Substitutions in a nanobody modelled against a PPC domain-containing protein

The starting design was a 115-residue nanobody (VHH), modelled with its three CDR loops and part of its framework against the target, a PPC domain-containing protein. All structures were computed rather than measured, and every statement about binding is a prediction drawn from the modelled interface.

Target sequence: MGRVVYARIAPNEDLVLGVEKLCLAEGFRNAFVRGALGSLVDACLGTRSGAFLQIRGPAVEIVSIAGEVRAQPDGSLRASLTGVVADTEGSVYGGPFIAGANPVCMTFEVTLEEWLPAEKPQAA

Starting nanobody sequence: EVQLVESGGGLVQAGESLRLSCAASGSISEFMQIGWYRQPPGKQREGVAAITSDDRIHYAESVKGRFAISKANAKNTVYLQMNSLRPEDTAVYYCKVIYNLRSYWGQGTQVTVSS

Structure prediction before any mutation:
């Protein structure tokens, strides 16, 4: 069982990169995103076709977010986050968040749970 | 408060190359995100390429391997090198930056690719 941390990403920081930074600062090698609240200046989600979908602000609401952060072989961390956002007119959009393209508008609060792999991941 | 001016568009034949430039009024090292978007005739604006503050680059699948985004901090300029152009790349191309809780867009530059 791993630690659970409640943390905040500051305004004008990217959602995806911010989650990676929080995990690095906490010493998490792997983590789940258990819950989040906040808004984005704009949102940018990937599509099935591999394009970018921009959802214009101001203040795009995060309805839900899920995903994980995993350690890479070079020691860096990579977040893979997906979710649902709503624009100011109430339309909703879903998909993976494109790193660096989802800046926090006011504040973003997130609960991270450290994921501990089985004692012998290769054997388990 | 950030002003962006795109240039480098024009009319070219399929298979040719163009290099778009986006000149910014501020220091581009301070921008959280810089990207190129395009709006094809009669269609919605779509993302083409983006570079993050930590230099992570993302491309739309339709341009991967043909387009390259880059930046020159000393010139406050972002580029989009477009190779092997196709008629479906015809669009108005826009530069976008995110700075200080706001998104800023250029006025756009027309790229037309004839077959």
């Amino acid at each position: 069982m791993g630690r659970v941390v409640y943390a905040r990403i500051a305004p004008n920081e990217d959602l995806v990169l911010g989650v990676e930074k929080l995990c690095l600062a906490e010493g998490f090698r792997n983590a789940f995103v258990r819950g989040a609240l906040g808004s984005l200046v704009d949102a940018c989600l990937g599509t099935r076709s591999g394009a970018f979908l921009q959802i214009r602000g101001p203040a795009v609401e995060i309805v839900s977010i899920a995903g994980e952060v995993r350690a890479q072989p070079d020691g860096s961390l990579r977040a893979s986050l997906t979710g649902v956002v709503a624009d100011t007119e109430g339309s909703v959009y879903g998909g993976p968040f494109i790193a660096g393209a989802n800046p926090v508008c006011m504040t973003f609060e997130v609960t991270l749970e450290e994921w501990l792999p089985a004692e012998k991941p290769q054997a388990a | 408060e950030v002003q962006l001016v795109e240039s480098g568009g024009g009319l070219v034949q399929a298979g040719e190359s163009l290099r778009l430039s986006c000149a910014a009024s501020g220091s581009i090292s301070e921008f959280m995100q810089i990207g190129w978007y395009r709006q094809p005739p009669g269609k919605q604006r779509e993302g083409v390429a983006a570079i993050t503050s930590d230099d992570r680059i993302h491309y739309a699948e339709s341009v991967k391997g043909r387009f390259a985004i880059s930046k020159a901090n000393a010139k406050n300029t972002v580029y989009l090198q477009m190779n092997s152009l196709r008629p479906e790349d015809t669009a108005v191309y826009y530069c976008k930056v995110i700075y200080n809780l706001r998104s800023y867009w250029g006025q756009g530059t027309q790229v037309t690719v004839s077959s």

Residues are numbered sequentially along each chain, not by an antibody scheme. The binder's framework lay along a target strand, with its Gly47 hydrogen-bonded backbone to backbone with target Phe52. CDR1 rested on the target loops around Asn12 and Gly100. CDR2 reached a helix, where binder Arg56 formed a salt bridge with target Glu20. In CDR3, Leu101 lay against target Pro11, Asn12, Val41 and Cys105, while Lys96 and Ser103 engaged target Asp42.

1. Binding strength for the Ile57Leu candidate was predicted to be about level with the starting design. Neither side chain at this CDR2 position made steady contact with the target, which probably explains why exchanging one isomer for the other mattered little. Binder Lys96 gained a hydrogen bond to target Gln54, but the starting design remained the running best.

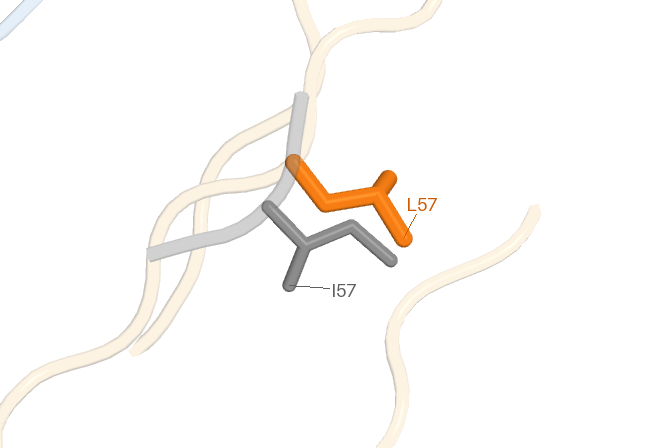
Ile57Leu, with the old side chain in gray and the new in orange; target residues, blue in the close-ups, are too distant to appear here. In every panel, a dashed line is a polar contact in that particular model; the discussion ignores those that don't recur across predictions.

2. When Tyr59Ile was put into the binder, predicted affinity roughly held. The CDR2 tyrosine had only grazed target Gly50 and Phe52, and isoleucine grazed Phe52 alone, so the ring appeared to contribute little. Small shifts elsewhere brought no net benefit, and the substitution was not kept.

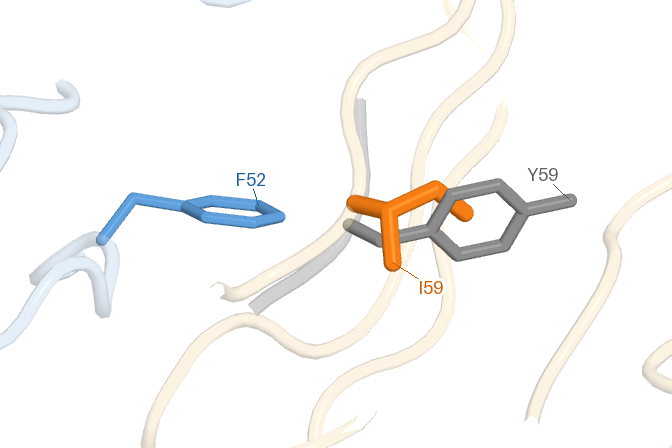
Tyr59Ile beside target Phe52.

3. With Ile98Val, the binder was expected to hold the target about as tightly as the running best. Both residues at this CDR3 position packed against target Pro103, suggesting that the smaller branched side chain sufficed for that nonpolar contact. Other residues gained hydrogen bonds and lost some packing. Ile98 was retained.

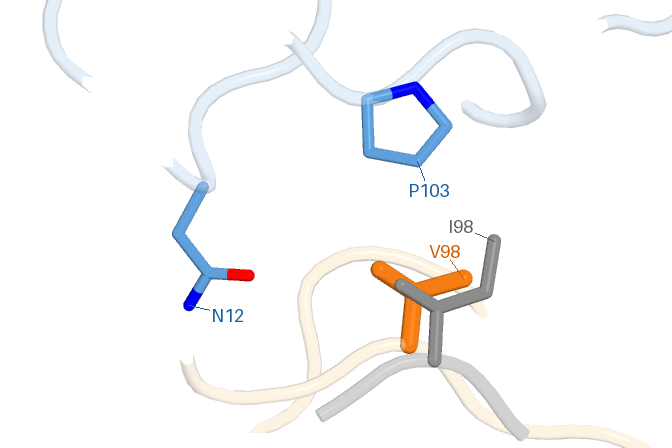
Ile98Val with target Asn12 and Pro103.

4. Introduced into CDR2, Thr52Gly left the computed affinity essentially conserved. Threonine had rested on target Leu17 and Gly100, whereas glycine only skimmed Gly100. Binder His58 gained packing and a backbone hydrogen bond at target Ala99, which may have offset the loss. The running best was unchanged.

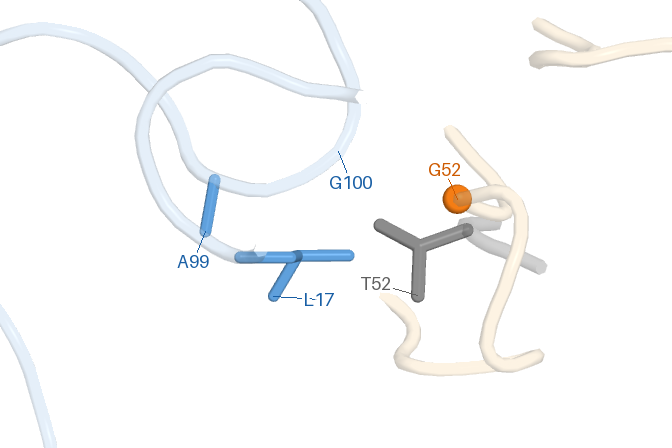
Thr52Gly with target Leu17, Ala99 and Gly100.

5. When Gln33Phe was applied, predicted binding went up. Like the glutamine, the new CDR1 ring lay on target Gly100 and Ala101. These small residues leave the loop backbone accessible, and a flat, nonpolar ring plausibly covered it better than a flexible amide. Binder Ala50 and Arg56 also gained packing on target Phe52 and Arg78, respectively, and binder Asp54 now lay near target Glu20. This candidate became the running best.

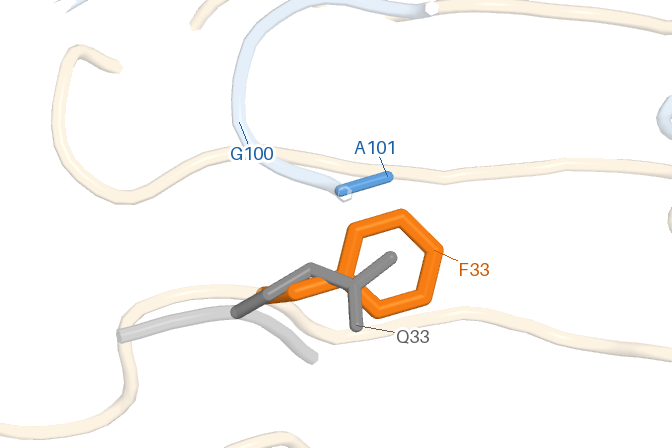
Gln33Phe over target Gly100 and Ala101.

6. Modelled binding strength for Asp54Lys was lower than for the running best. In CDR2, Asp54 had packed on target Leu17 while lying near the like-charged Glu20. Reversing the charge could in principle have created a salt bridge, but the lysine found no stable partner and the Leu17 contact was lost. Asp54 was retained.

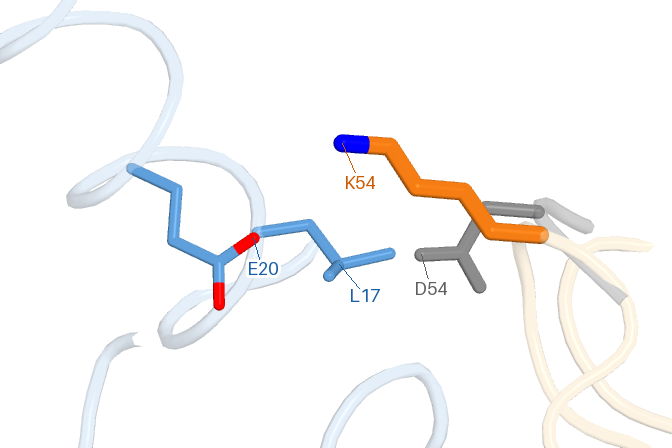
Asp54Lys with target Leu17 and Glu20.

7. With Asp54Phe in the binder, predicted affinity fell sharply. Although a ring might have suited target Leu17, the complex could not be modelled with confidence, so no new contacts could be assigned. The position may need the aspartate to shape the CDR2 turn. The candidate was discarded.

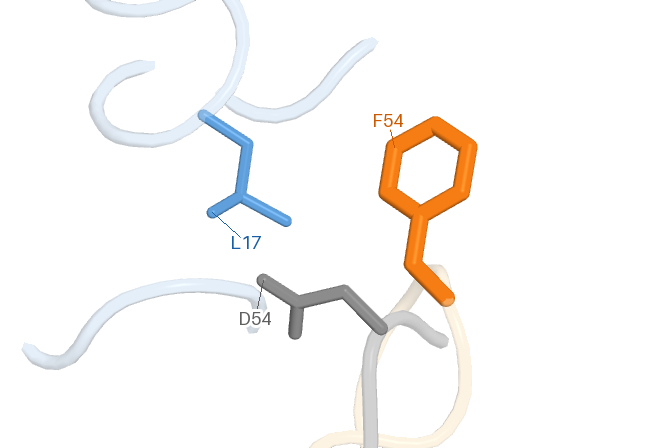
Asp54Phe near target Leu17.

8. The Thr52Lys candidate was expected to bind far more loosely than the running best. Threonine had lain against target Gly100, and the lysine variant yielded no reliable binding arrangement. Since glycine had been tolerated here, the likely difficulty was fitting a long, charged side chain against the target loop. Thr52 stayed.

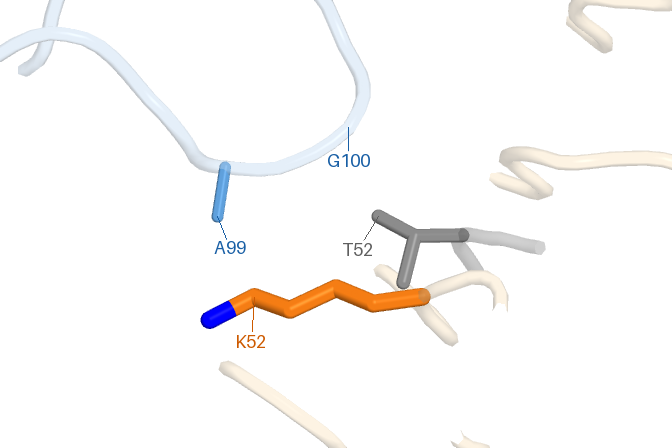
Thr52Lys with target Ala99 and Gly100.

9. Introduced into CDR3, Leu101Glu severely compromised the predicted affinity. Leucine had lain among target Pro11, Asn12, Val41 and Cys105, with a backbone hydrogen bond to Asn12. With glutamate, the binder's placement became uncertain. A carboxylate would probably be costly to bury in such largely nonpolar surroundings. The substitution was not kept.

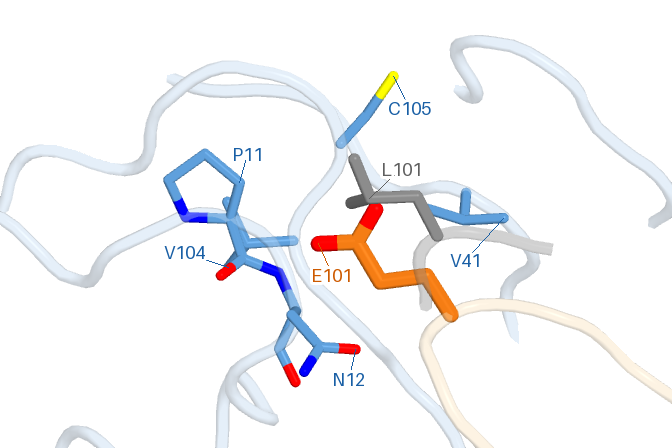
Leu101Glu with target Pro11, Asn12, Val41, Val104 and Cys105.

10. On applying Ser103Ala, computed binding went down. The CDR3 serine had hydrogen-bonded to target Asp42, whereas alanine made only slight contact with Val41 and Asp42. Because the substitution removed just the hydroxyl, that bond was the likeliest cause, although binder Ile98 also lost its packing on target Ala101. Ser103 was retained.

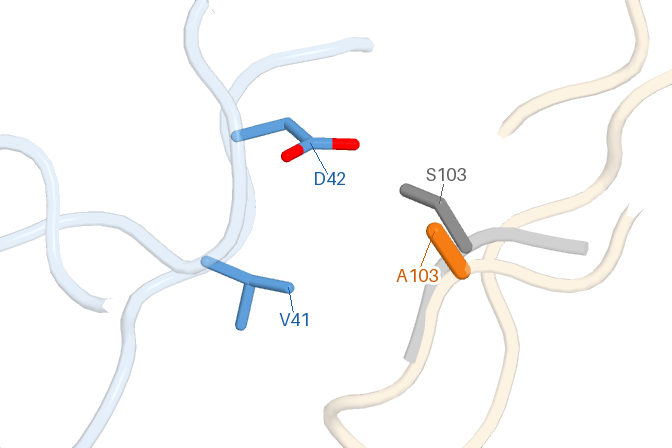
Ser103Ala with target Val41 and Asp42.

11. Predicted binding strength for Arg56Tyr was below that of the running best. In CDR2, arginine had formed the salt bridge with target Glu20 and packed on Ala99 and the like-charged Arg78. Tyrosine kept only the Ala99 contact, and binder Phe33 lost its packing on target Gly100. An uncharged ring apparently could not replace the ion pair, and Arg56 stayed.

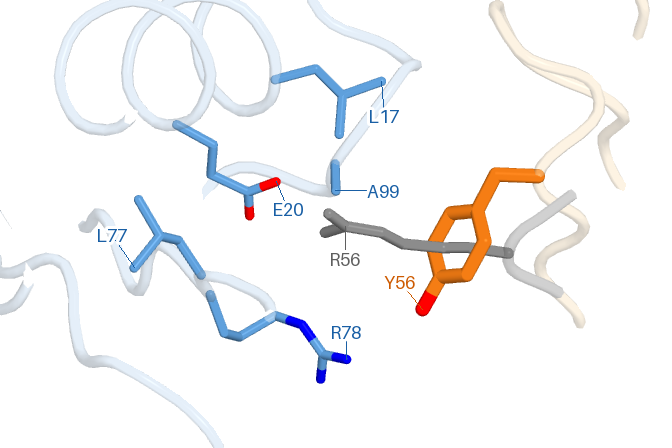
Arg56Tyr with target Leu17, Glu20, Leu77, Arg78 and Ala99.

12. When His58Phe was put into CDR2, modelled affinity fell. Histidine had packed on target Phe52 and Ile98. Phenylalanine kept both and added Ala99, while binder Arg56 lost its own contact with Ala99. Packing alone did not explain the decline, which may reflect a need for histidine's smaller, polar ring. The candidate was set aside.

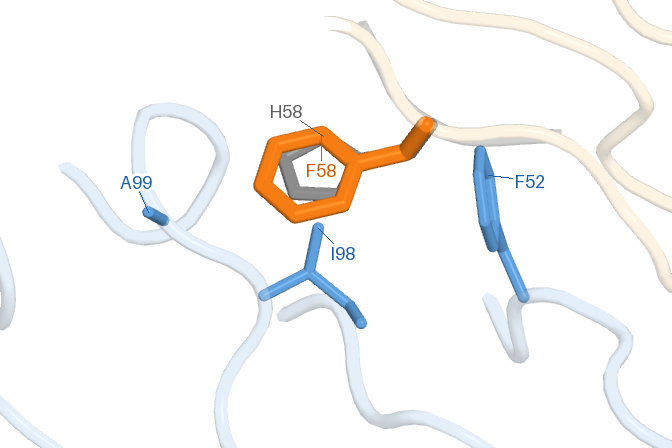
His58Phe with target Phe52, Ile98 and Ala99.

13. With His58Val, the binder was predicted to hold the target more loosely. Valine scarcely reached target Phe52, Ile98 and Ala99, and binder Asp54 lost contact with target Leu17. The short side chain seemed to supply neither the reach nor the polarity of histidine, which was retained.

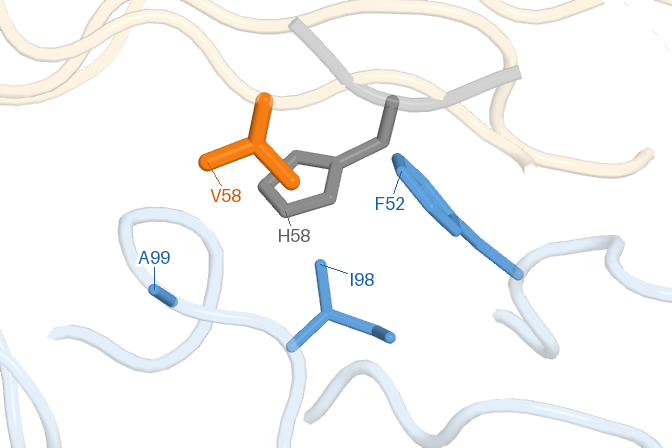
His58Val with target Phe52, Ile98 and Ala99.

14. Introduced into the binder, Arg56Thr lowered the expected affinity. Threonine made no lasting contact with the target, forfeiting the Glu20 salt bridge and the packing on Arg78 and Ala99. Together with the tyrosine result, this suggested a need for a long, positively charged side chain. The running best was unchanged.

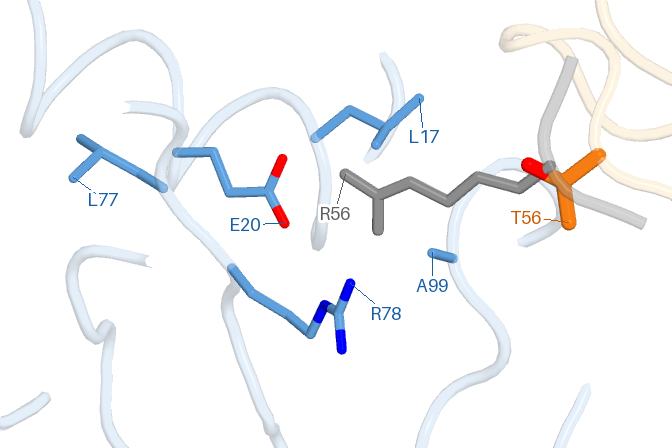
Arg56Thr with target Leu17, Glu20, Leu77, Arg78 and Ala99.

15. When Asp54Ser was applied, predicted binding went down. Serine removed the like-charge pairing with target Glu20 but only brushed Leu17. As with lysine and phenylalanine, relieving the apparent repulsion did not help, consistent with a role for aspartate in holding the CDR2 loop in shape. Asp54 stayed.

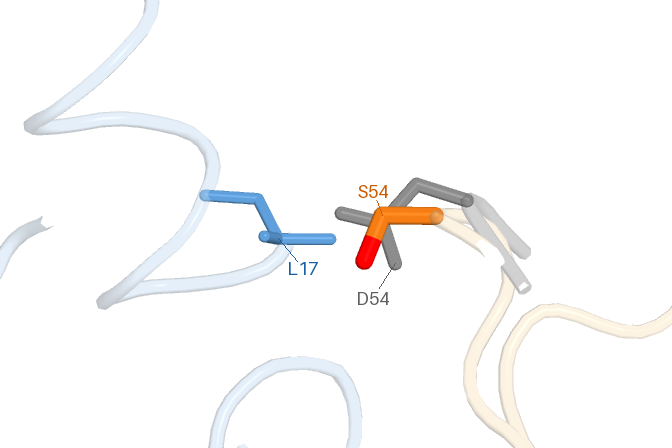
Asp54Ser beside target Leu17.

16. Binding strength for Asn100Arg was predicted to be far higher than for the running best. The CDR3 asparagine had made a backbone hydrogen bond with target Asn12, which the arginine only grazed, so local contacts did not explain the gain. Elsewhere, binder His58 acquired a hydrogen bond to the backbone of target Gly50. Binder Met32 shifted from target Asn12 and Pro103 to Gly100, and binder Thr52 from Gly100 to Ala99. The benefit may therefore have come from a reseating of the binder. This candidate became the running best.

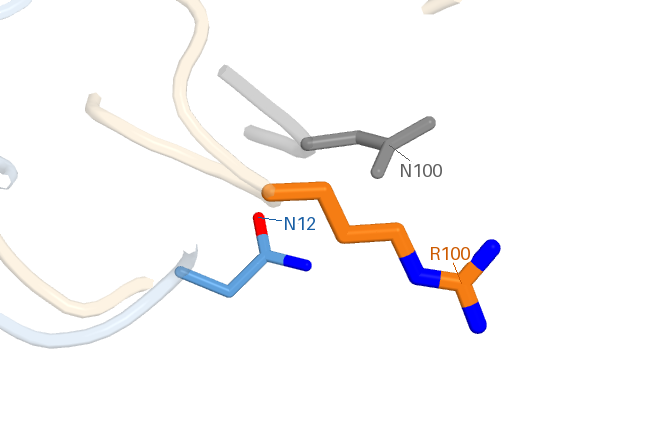
Asn100Arg beside target Asn12.

17. With His58Leu put into the new running best, computed affinity fell steeply. Leucine could not make the side-chain hydrogen bond that histidine can offer the target Gly50 backbone, and it lay only loosely against Phe52, Ile98 and Ala99. Binder Met32 returned to its earlier contacts, and binder Tyr37 lost its packing on target Phe52. His58 was retained, its polar ring apparently hard to replace with any of the nonpolar residues tried.

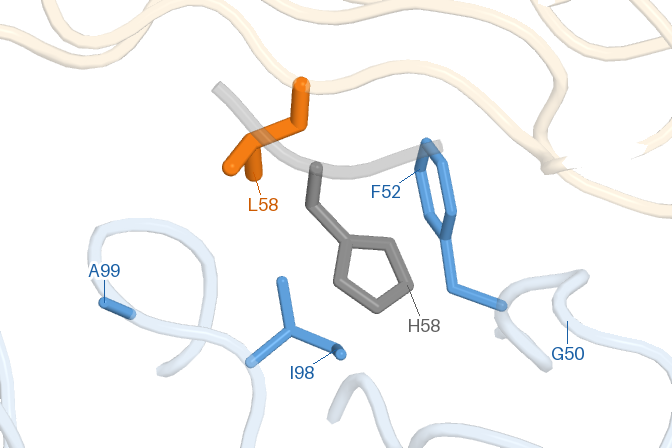
His58Leu with target Gly50, Phe52, Ile98 and Ala99.

18. Asp54Lys, now combined with Arg100, was expected to bind far more loosely than the running best. Lysine again failed to engage target Glu20 or any other residue steadily. The hydrogen bonds from binder His58 and Glu61 to the backbones of target Gly50 and Ser49 also disappeared, suggesting a disturbance beyond position 54 itself. The substitution was not kept.

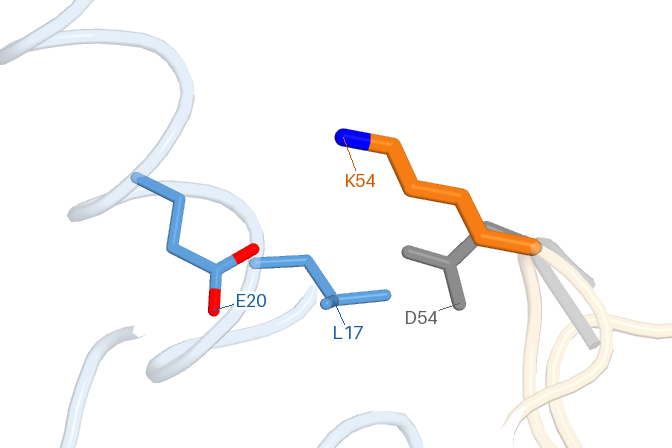
Asp54Lys in the Arg100 background, with target Leu17 and Glu20.

19. Introduced into CDR3, Leu101Gly greatly improved the predicted affinity. Leucine had packed on target Asn12, Val41 and Pro103, which glycine touched only lightly. However, binder Arg100 gained a backbone hydrogen bond to target Asn12, and framework Gln44 came to rest on target Leu53. Glycine's small size and flexibility may have let the loop settle more favorably. Its contrast with glutamate, tested before Arg100 was present, suggested that this site could do without a side chain but not accept a negative charge. The substitution was kept.

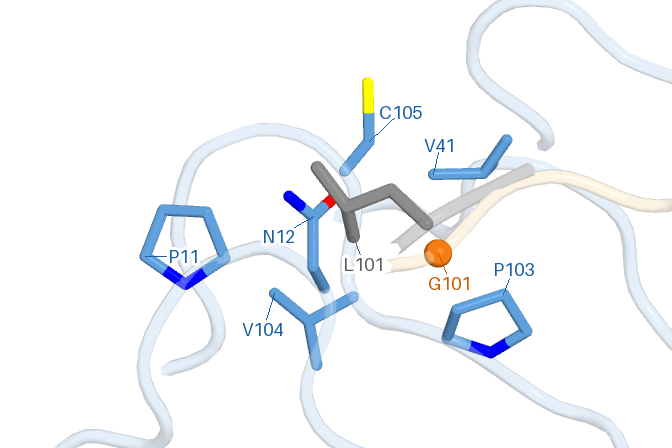
Leu101Gly with target Pro11, Asn12, Val41, Pro103, Val104 and Cys105.

The best design overall carried Gln33Phe + Asn100Arg + Leu101Gly. Its interface was modelled with confidence, and it was predicted to bind far better than the starting design.

Final nanobody sequence: EVQLVESGGGLVQAGESLRLSCAASGSISEFMFIGWYRQPPGKQREGVAAITSDDRIHYAESVKGRFAISKANAKNTVYLQMNSLRPEDTAVYYCKVIYRGRSYWGQGTQVTVSS

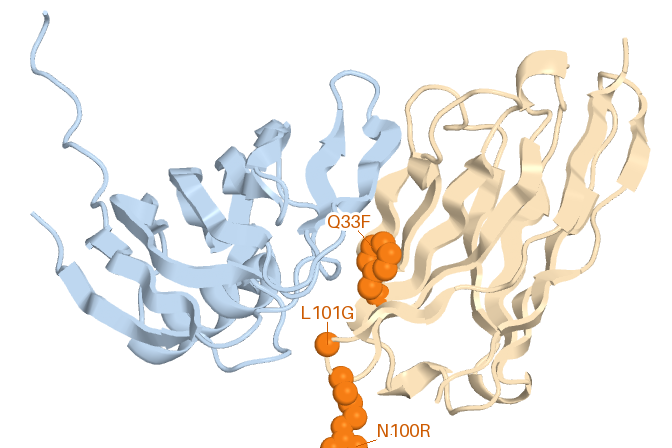
The final complex, with the target in pale blue, the binder in pale orange and the side chains that differ from the start as orange spheres.

For this target, the predictions favored an aromatic ring at binder position 33, over target Gly100 and Ala101. In CDR2 they favored Arg56 for the salt bridge with target Glu20, His58 for packing on Phe52 and hydrogen bonding to the Gly50 backbone, and Asp54 despite its nearness to Glu20. In CDR3 they favored arginine at 100 followed by glycine at 101, beside target Asn12, and a hydroxyl at 103 for target Asp42. The framework, which was not varied, supplied backbone hydrogen bonds to target Ser49 and Phe52 and packing along the strand from Ala51 to Gln54.

Binder positions 57, 59 and 98 tolerated the aliphatic replacements tried, and position 52 tolerated glycine. The predictions argued against lysine at 52, glutamate at 101, nonpolar replacements for His58 or Ser103, and removing the native charge at 54 or 56. The largest predicted gains came from CDR3 substitutions that reduced direct contact at the changed position, so a substitution here was best judged by its effect on the whole interface.